The target is probable weak neurotoxin 3FTx-Lio1, from Colubroidea snakes: MKAVILSLVAAFLYSGYTLNCRKCDETVCQLYWTCTEAETLCYILKNKTDTMGLQAIQGCAETCPVPEPDQEVKCCKTDYCNSYF

The starting binder is a nanobody: QVQLQESGGGLVQPGGSLRLSCAASGFTLETLISSWVRQAPGEGREWVSAIRWSGGSTYYADSVKGRFTIARDNVKNTLYLLMDSLKSDDTAVYYCARLVLIDGGSRATWIWGQGTQVTVSS

The predicted pose of the binder on its target:
């Protein structure tokens, strides 16, 4: 009983401090996106030739995505840290 | 009805120059970035250059650095690309694009023009 109640209170407190990121695909960018509790990282993933990141994929992640050989990724842990624009 | 219209394309010999223009009409949305993108026959789209609408910071693909110049005119709401020292592999349809704020500033999206043909041939 007490351990279950403490665990529920911790979950509520933890969920009140979830990370916020940019969430963008090739067509639309959500400038203000709240991650799930498991997603503790923001990322920006782009082709190395896309020097400006104009076609970058951006979002929340649980673990930093592994880039393909022609890609690069940056991961970070603060609100909107994946803002490329 | 927001529309982007490119102009200034044409046939030019290698080593020549062209100036592309992109006029925006019916436009009330805030622009964050304006850019030029090209597509050669049978190939994917390539980002050529971009400019931040505020502050004017510019970006160029390695393939065009030192040869192309991007500029914008905030009063005329027009984007330009000055292309010098043109080469045959610059042949493509050139599109302008704008990243604009939508939904009260919570989202952003790209708006694209219809394209203008540039052909570099002797």
């Amino acid at each position: 009983m007490k351990a279950v109640i403490l665990s529920l209170v911790a979950a509520f407190l933890y969920s009140g401090y979830t990370l916020n990121c940019r969430k963008c695909d090739e067509t639309v960018c959500q400038l203000y996106w709240t991650c799930t509790e498991a997603e503790t990282l923001c990322y920006i993933l782009k082709n190395k030739t896309d020097t400006m990141g104009l076609q970058a994929i951006q979002g929340c992640a649980e673990t930093c995505p592994v880039p393909e050989p022609d890609q690069e990724v940056k991961c970070c842990k603060t609100d909107y840290c994946n803002s490329y624009f | 009805q927001v529309q982007l219209q490119e102009s200034g394309g044409g046939l030019v010999q290698p080593g020549g120059s062209l100036r592309l223009s992109c006029a925006a009409s019916g436009f009330t949305l805030e622009t964050l970035i304006s850019s030029w993108v090209r597509q050669a026959p049978g190939e994917g789209r390539e980002w050529v250059s971009a400019i931040r609408w505020s502050g004017g910071s510019t970006y160029y693909a390695d393939s065009v650095k030192g040869r192309f110049t991007i500029a914008r005119d905030n009063v005329k709401n027009t984007l330009y690309l000055l292309m010098d020292s043109l080469k045959s592999d610059d042949t493509a349809v050139y599109y302008c694009a704008r990243l604009v704020l939508i939904d009260g500033g919570s989202r952003a999206t790209w708006i694209w023009g219809q394209g203008t043909q540039v052909t570099v041939s002797s």

The site lies in the target's loops. The nanobody's CDR3 runs along target residues 27 to 31, hydrogen-bonding to their backbone, while side chains from its CDRs and framework meet hydrophobic target residues Met52, Leu54 and Phe85.

Numbering is sequential along each chain rather than an antibody scheme, and residues are the binder's unless marked as the target's. All structures and outcomes here are computed, not measured. Each trial modifies the baseline, the best design so far.

## Trial 1: R52H

Arg52 in CDR2 rests against target Phe85. R52H is predicted to be binding-neutral, so the baseline stays. Histidine keeps that contact, suggesting either side chain can cover the ring.

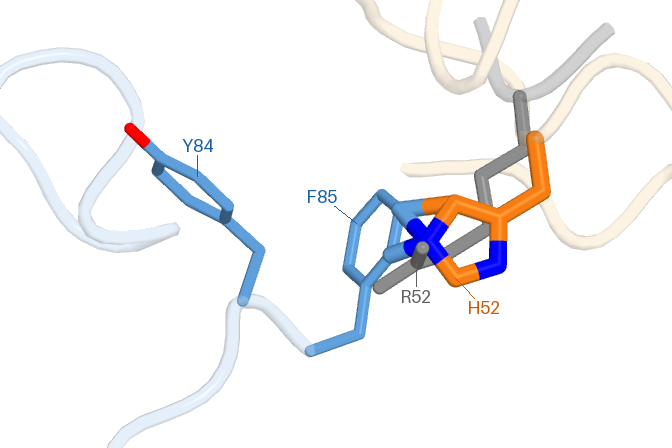
R52H near target Tyr84 and Phe85, with the old side chain gray, the new one orange and target residues blue. In every panel, a dashed line is a polar contact in that particular model; only those that persist from model to model count as bonds in the text.

## Trial 2: R107S

Arg107 in CDR3 lies against target Gln30. With R107S, predicted binding improves, and this becomes the baseline. Serine hydrogen-bonds to the same glutamine, so a short polar side chain seems to suit this spot better than a long charged one.

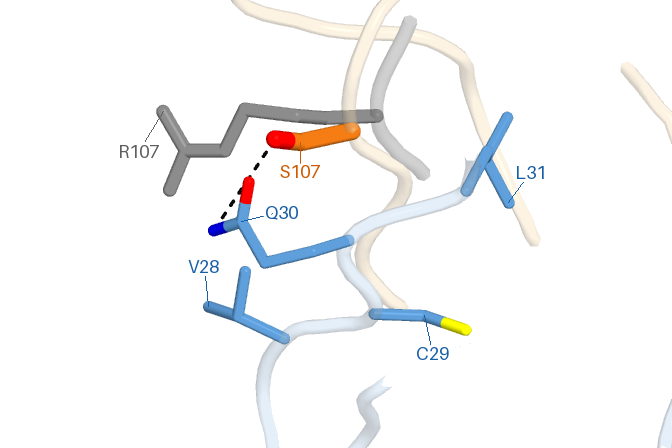
R107S beside target Val28, Cys29, Gln30 and Leu31.

## Trial 3: Y59K/S107R/T109P

Tyr59 in CDR2 touches target Met52, while Ser107 and Thr109 hydrogen-bond to target Gln30 and the target Thr27 backbone. The Y59K/S107R/T109P variant is expected to bind far less strongly and is dropped.

No reliable pose emerges. Arg107 undoes the earlier gain, and proline may distort CDR3, but the blame cannot be apportioned.

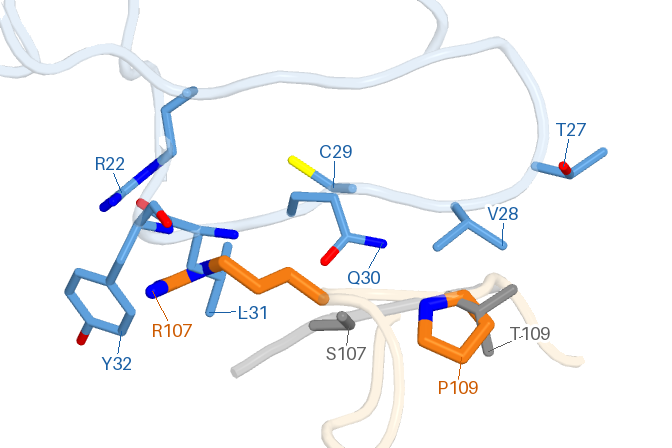
S107R and T109P laid onto the baseline's pose, near target Thr27 and Gln30.

## Trial 4: L99F

Leu99 in CDR3 contacts target Phe85. L99F is modelled as binding-neutral and is not kept. Phenylalanine also reaches target Cys29 and Leu31, but framework Trp47 loses target Gln55, perhaps offsetting the added packing.

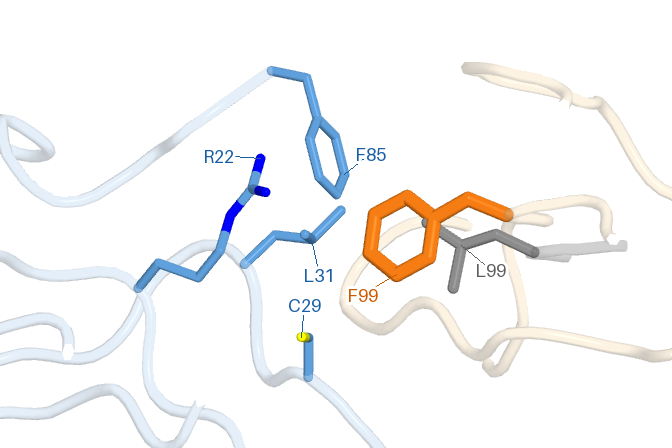
L99F among target Arg22, Cys29, Leu31 and Phe85.

## Trial 5: T109H

Thr109 in CDR3 hydrogen-bonds to the target Thr27 backbone. With T109H, predicted binding suffers, so threonine stays. Histidine leans on target Val28, and the Trp110 backbone bonds to target Thr27 instead, apparently an inadequate replacement.

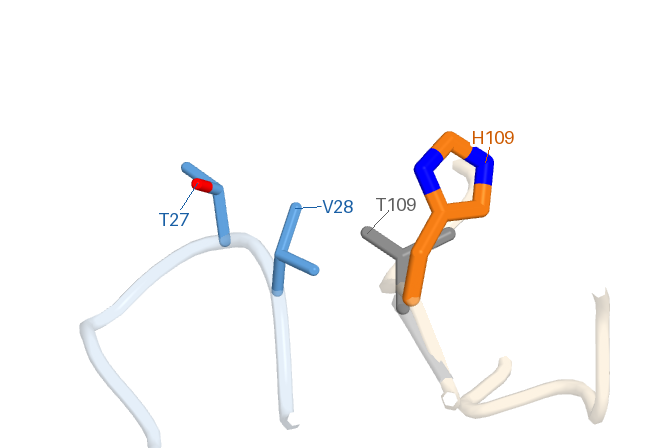
T109H beside target Thr27 and Val28.

## Trial 6: S107W

Ser107 hydrogen-bonds to target Gln30. The S107W variant is expected to bind less strongly and is set aside. Tryptophan lies across target Val28 and Gln30 without that bond, suggesting the polar contact matters more than covering surface.

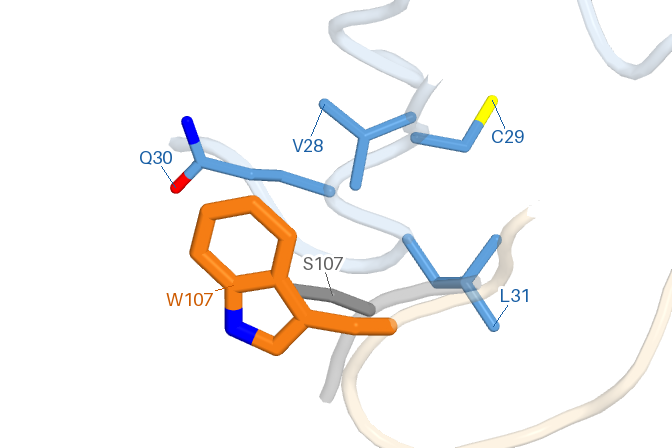
S107W near target Val28 and Gln30.

## Trial 7: L32G/R52E/L99H

Leu32, Arg52 and Leu99, one from each CDR, all touch target Phe85. L32G/R52E/L99H is a large predicted loss for binding and is discarded.

The variant cannot be placed with confidence. Removing one side chain and putting charged or polar replacements around the ring plausibly dismantles its hydrophobic shelter.

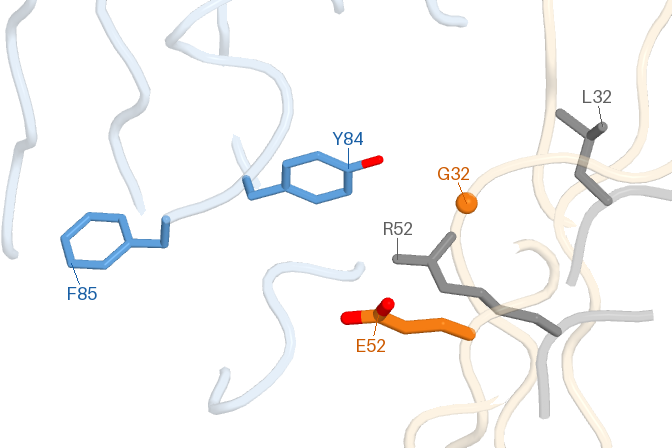
R52E and L32G near target Tyr84 and Phe85.

## Trial 8: W53E/L99W/L101P/S106L

Trp53 has no lasting target contact, and Leu99 touches target Phe85. Leu101 grazes target Leu31, whose backbone pairs with that of Ser106. With W53E/L99W/L101P/S106L, computed binding suffers, and the baseline holds.

Trp99 meets target Cys29 and Phe85, Leu106 keeps the backbone bond, and neither Glu53 nor Pro101 steadily touches the target. These contacts do not explain the loss.

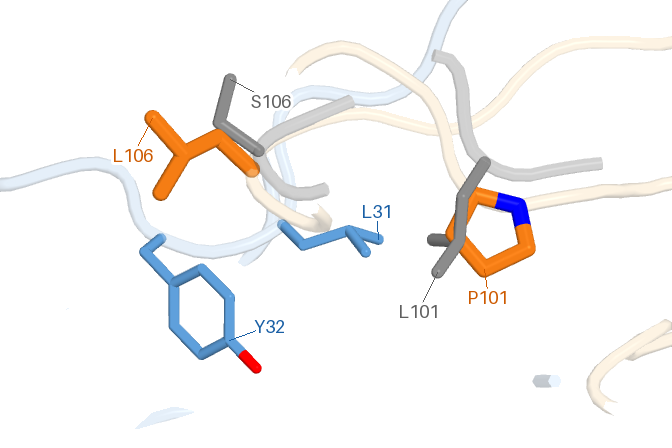
S106L and L101P near target Leu31 and Tyr32.

## Trial 9: A108V

Ala108 in CDR3 pairs backbone to backbone with target Cys29. The A108V variant is predicted to bind less strongly, so alanine stays. Valine keeps the bond and adds packing against target Cys29 and Leu31, but Trp47 loses target Gln55. The branched side chain may nudge the partners out of alignment.

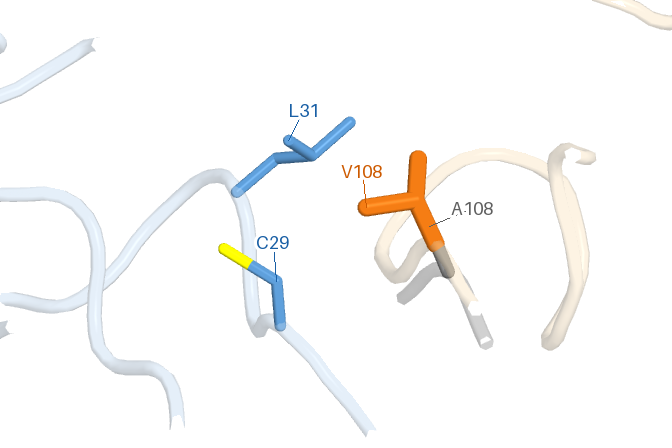
A108V beside target Cys29 and Leu31.

## Trial 10: T109Y

Thr109, bonded to the target Thr27 backbone, now becomes tyrosine. T109Y is a modelled loss for binding and is dropped. As with histidine, the ring settles on target Val28 and Trp110 picks up a backbone bond to target Thr27. Threonine's own hydrogen bond looks hard to replace.

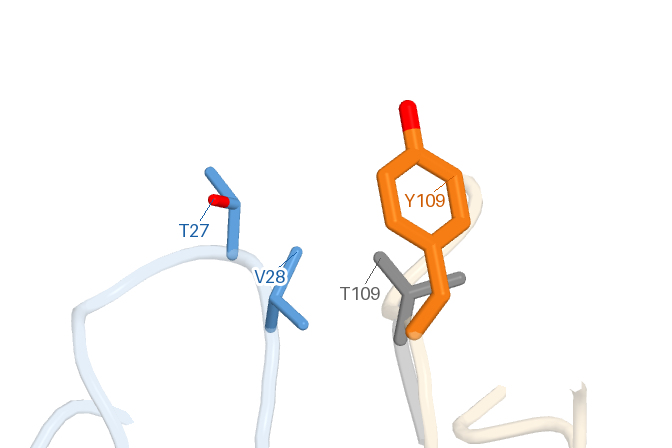
T109Y beside target Thr27 and Val28.

## Trial 11: R52I/S107Y/W110F

Arg52 touches target Phe85, Ser107 bonds to target Gln30, and Trp110 in CDR3 both rests on target Leu54 and hydrogen-bonds to its backbone. With R52I/S107Y/W110F, predicted binding suffers, and none is kept.

Each replacement still touches its partner, and Tyr107 adds target Val28. Both hydrogen bonds vanish, however, and Trp47 loses target Gln55. Any of these losses could contribute.

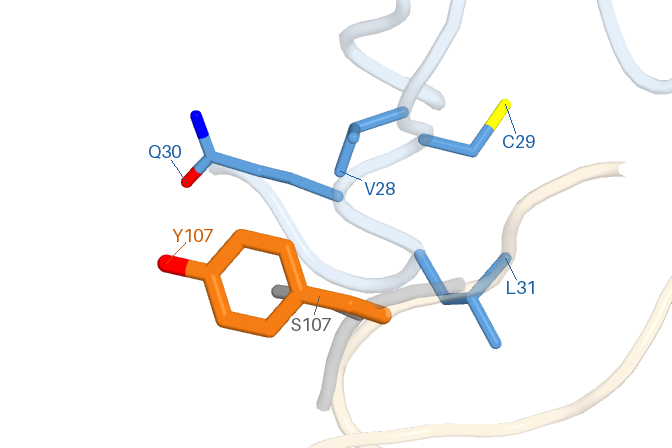
S107Y near target Val28 and Gln30.

## Trial 12: L99Q/S106H/S107F

Leu99 touches target Phe85, while Ser106 and Ser107 bond to target Leu31 and Gln30. The L99Q/S106H/S107F variant is expected to bind less strongly, leaving the baseline unchanged.

His106 preserves the backbone bond, but Gln99 only brushes target Cys29, and Phe107 trades a hydrogen bond for contact with target Val28 and Gln30. Those two changes are the likelier causes.

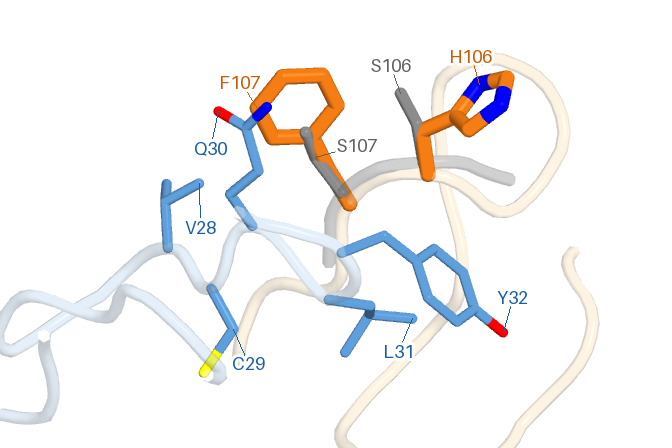
S107F and S106H along target residues Val28 to Tyr32.

## Trial 13: I51L/W53E/Y59I/S106L

Ile51 and Trp53 in CDR2 make no consistent target contact, Tyr59 touches target Met52, and Ser106 pairs with the target Leu31 backbone. I51L/W53E/Y59I/S106L is a predicted gain for binding, and all four enter the baseline.

Ile59 spans target Met52 and Phe85, Leu106 adds target Tyr32, Leu51 skims target Phe85, and Glu53 remains uninvolved. Ile33, Ala50 and Arg52 also gain contacts around target Tyr84 and Phe85. Closer packing there may explain the gain, though no substitution is isolated.

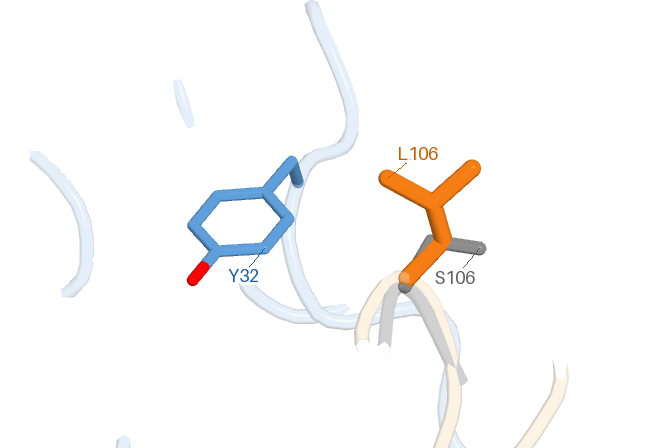
S106L beside target Tyr32.

## Trial 14: S57D/I59V/L106I

Ser57 in CDR2 grazes target Phe85, Ile59 spans target Met52 and Phe85, and Leu106 contacts target Leu31 and Tyr32. With S57D/I59V/L106I, modelled binding suffers, so the baseline stays.

Ile106 keeps its contacts, but Asp57 and the shorter Val59 both lose target Phe85. Reduced coverage of that ring is a plausible cause.

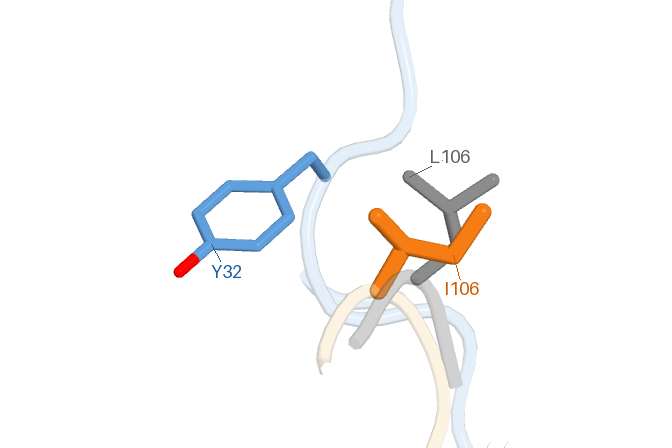
L106I beside target Tyr32.

## Trial 15: L32D/G55D/L99F

In this baseline, Leu32 in CDR1 touches target Leu31, Leu99 touches target Tyr84, and Gly55 has no regular partner. The L32D/G55D/L99F variant is predicted to bind more strongly and becomes the baseline.

Asp32 forms a salt bridge with target Arg22, Phe99 nestles against target Cys29, Leu31 and Tyr84, and Asp55 finds no steady contact. L99F alone is neutral in trial 4, which points toward the charge pair, but the background has since changed.

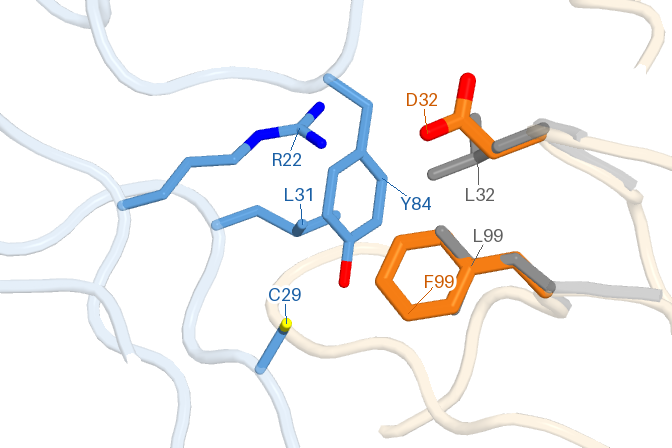
L99F and L32D among target Arg22, Cys29, Leu31 and Tyr84.

## Trial 16: F99L/L106Y/S107Y

Phe99 touches target Cys29, Leu31 and Tyr84, while Leu106 and Ser107 bond to target Leu31 and Gln30. F99L/L106Y/S107Y is a large computed loss for binding and is discarded.

Tyr106 keeps the backbone bond, but Leu99 reaches only target Tyr84, Tyr107 touches target Gln30 without bonding, and Trp110 loses its bond to target Leu54. These losses probably compound.

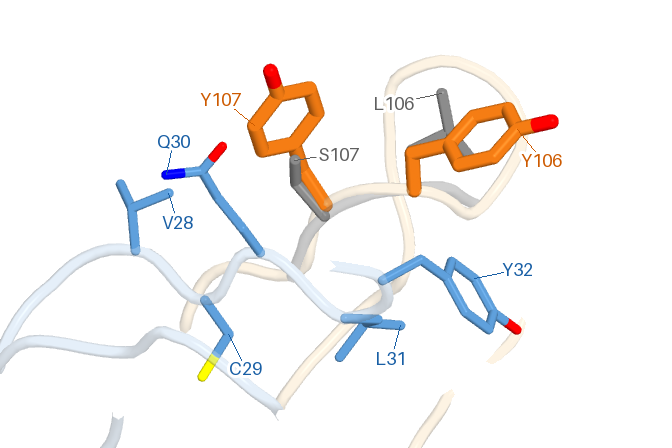
L106Y and S107Y along target residues Val28 to Tyr32.

## Trial 17: W110L

Trp110 lies on target Leu54 and hydrogen-bonds to its backbone. With W110L, predicted binding suffers, so tryptophan stays. Leucine gains a backbone bond to target Thr27 but loses both original interactions, and Trp47 loses target Gln55. Tryptophan's broad ring and NH donor likely both help.

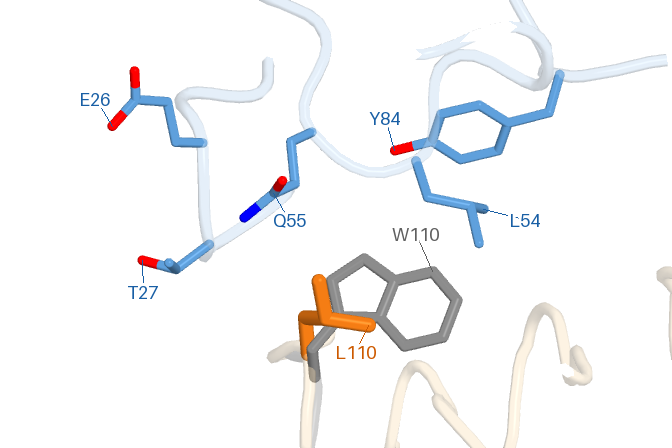
W110L near target Thr27, Leu54 and Gln55.

## Trial 18: L51I

Leu51 only skims target Phe85. The L51I variant is expected to bind about as strongly, and the baseline keeps leucine. Isoleucine makes the same faint contact, suggesting I51L contributes little to the gain in trial 13.

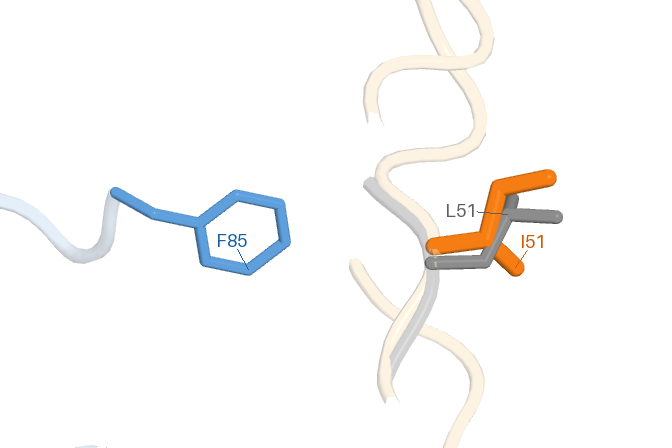
L51I near target Phe85.

## The resulting design

The best design, from trial 15, is: QVQLQESGGGLVQPGGSLRLSCAASGFTLETDISSWVRQAPGEGREWVSALRESDGSTIYADSVKGRFTIARDNVKNTLYLLMDSLKSDDTAVYYCARFVLIDGGLSATWIWGQGTQVTVSS

It carries L32D/I51L/W53E/G55D/Y59I/L99F/S106L/R107S, has a confidently modelled interface, and is predicted to bind far better than the start.

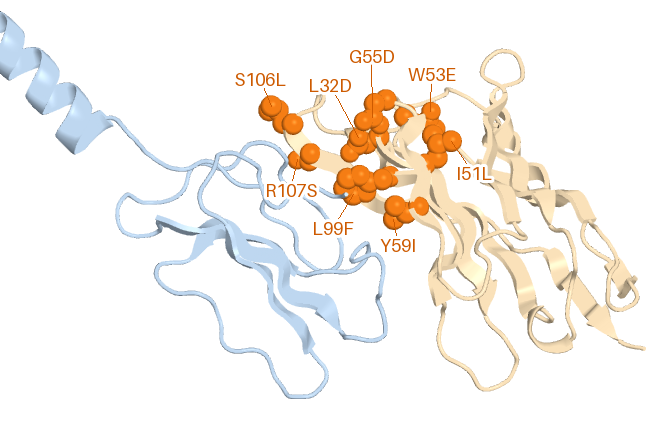
The final complex, with the target pale blue, the binder pale orange and side chains that differ from the start as orange spheres.

## What this target wants

The predictions favor a CDR3 that pairs with the target backbone through positions 106 and 108, with small side chains from 107 to 109: serine bonding to target Gln30, a compact alanine, and threonine bonding to the target Thr27 backbone. Next comes Trp110, which joins framework Trp47 against target Leu54.

They also favor close packing around target Tyr84 and Phe85, supplied by Ile33, Ala50, Arg52, Ile59 and Phe99, and an acidic residue at 32 facing target Arg22. Support for Asp32, Ile59 and Phe99 comes only from combined substitutions. Position 51 accepts leucine or isoleucine, while 53 and 55 make no steady contact.

The predictions argue against bulk at 107 to 109, replacing Trp110, and stripping the packing around target Phe85. Extra contact does not appear to repay a lost hydrogen bond along this CDR3.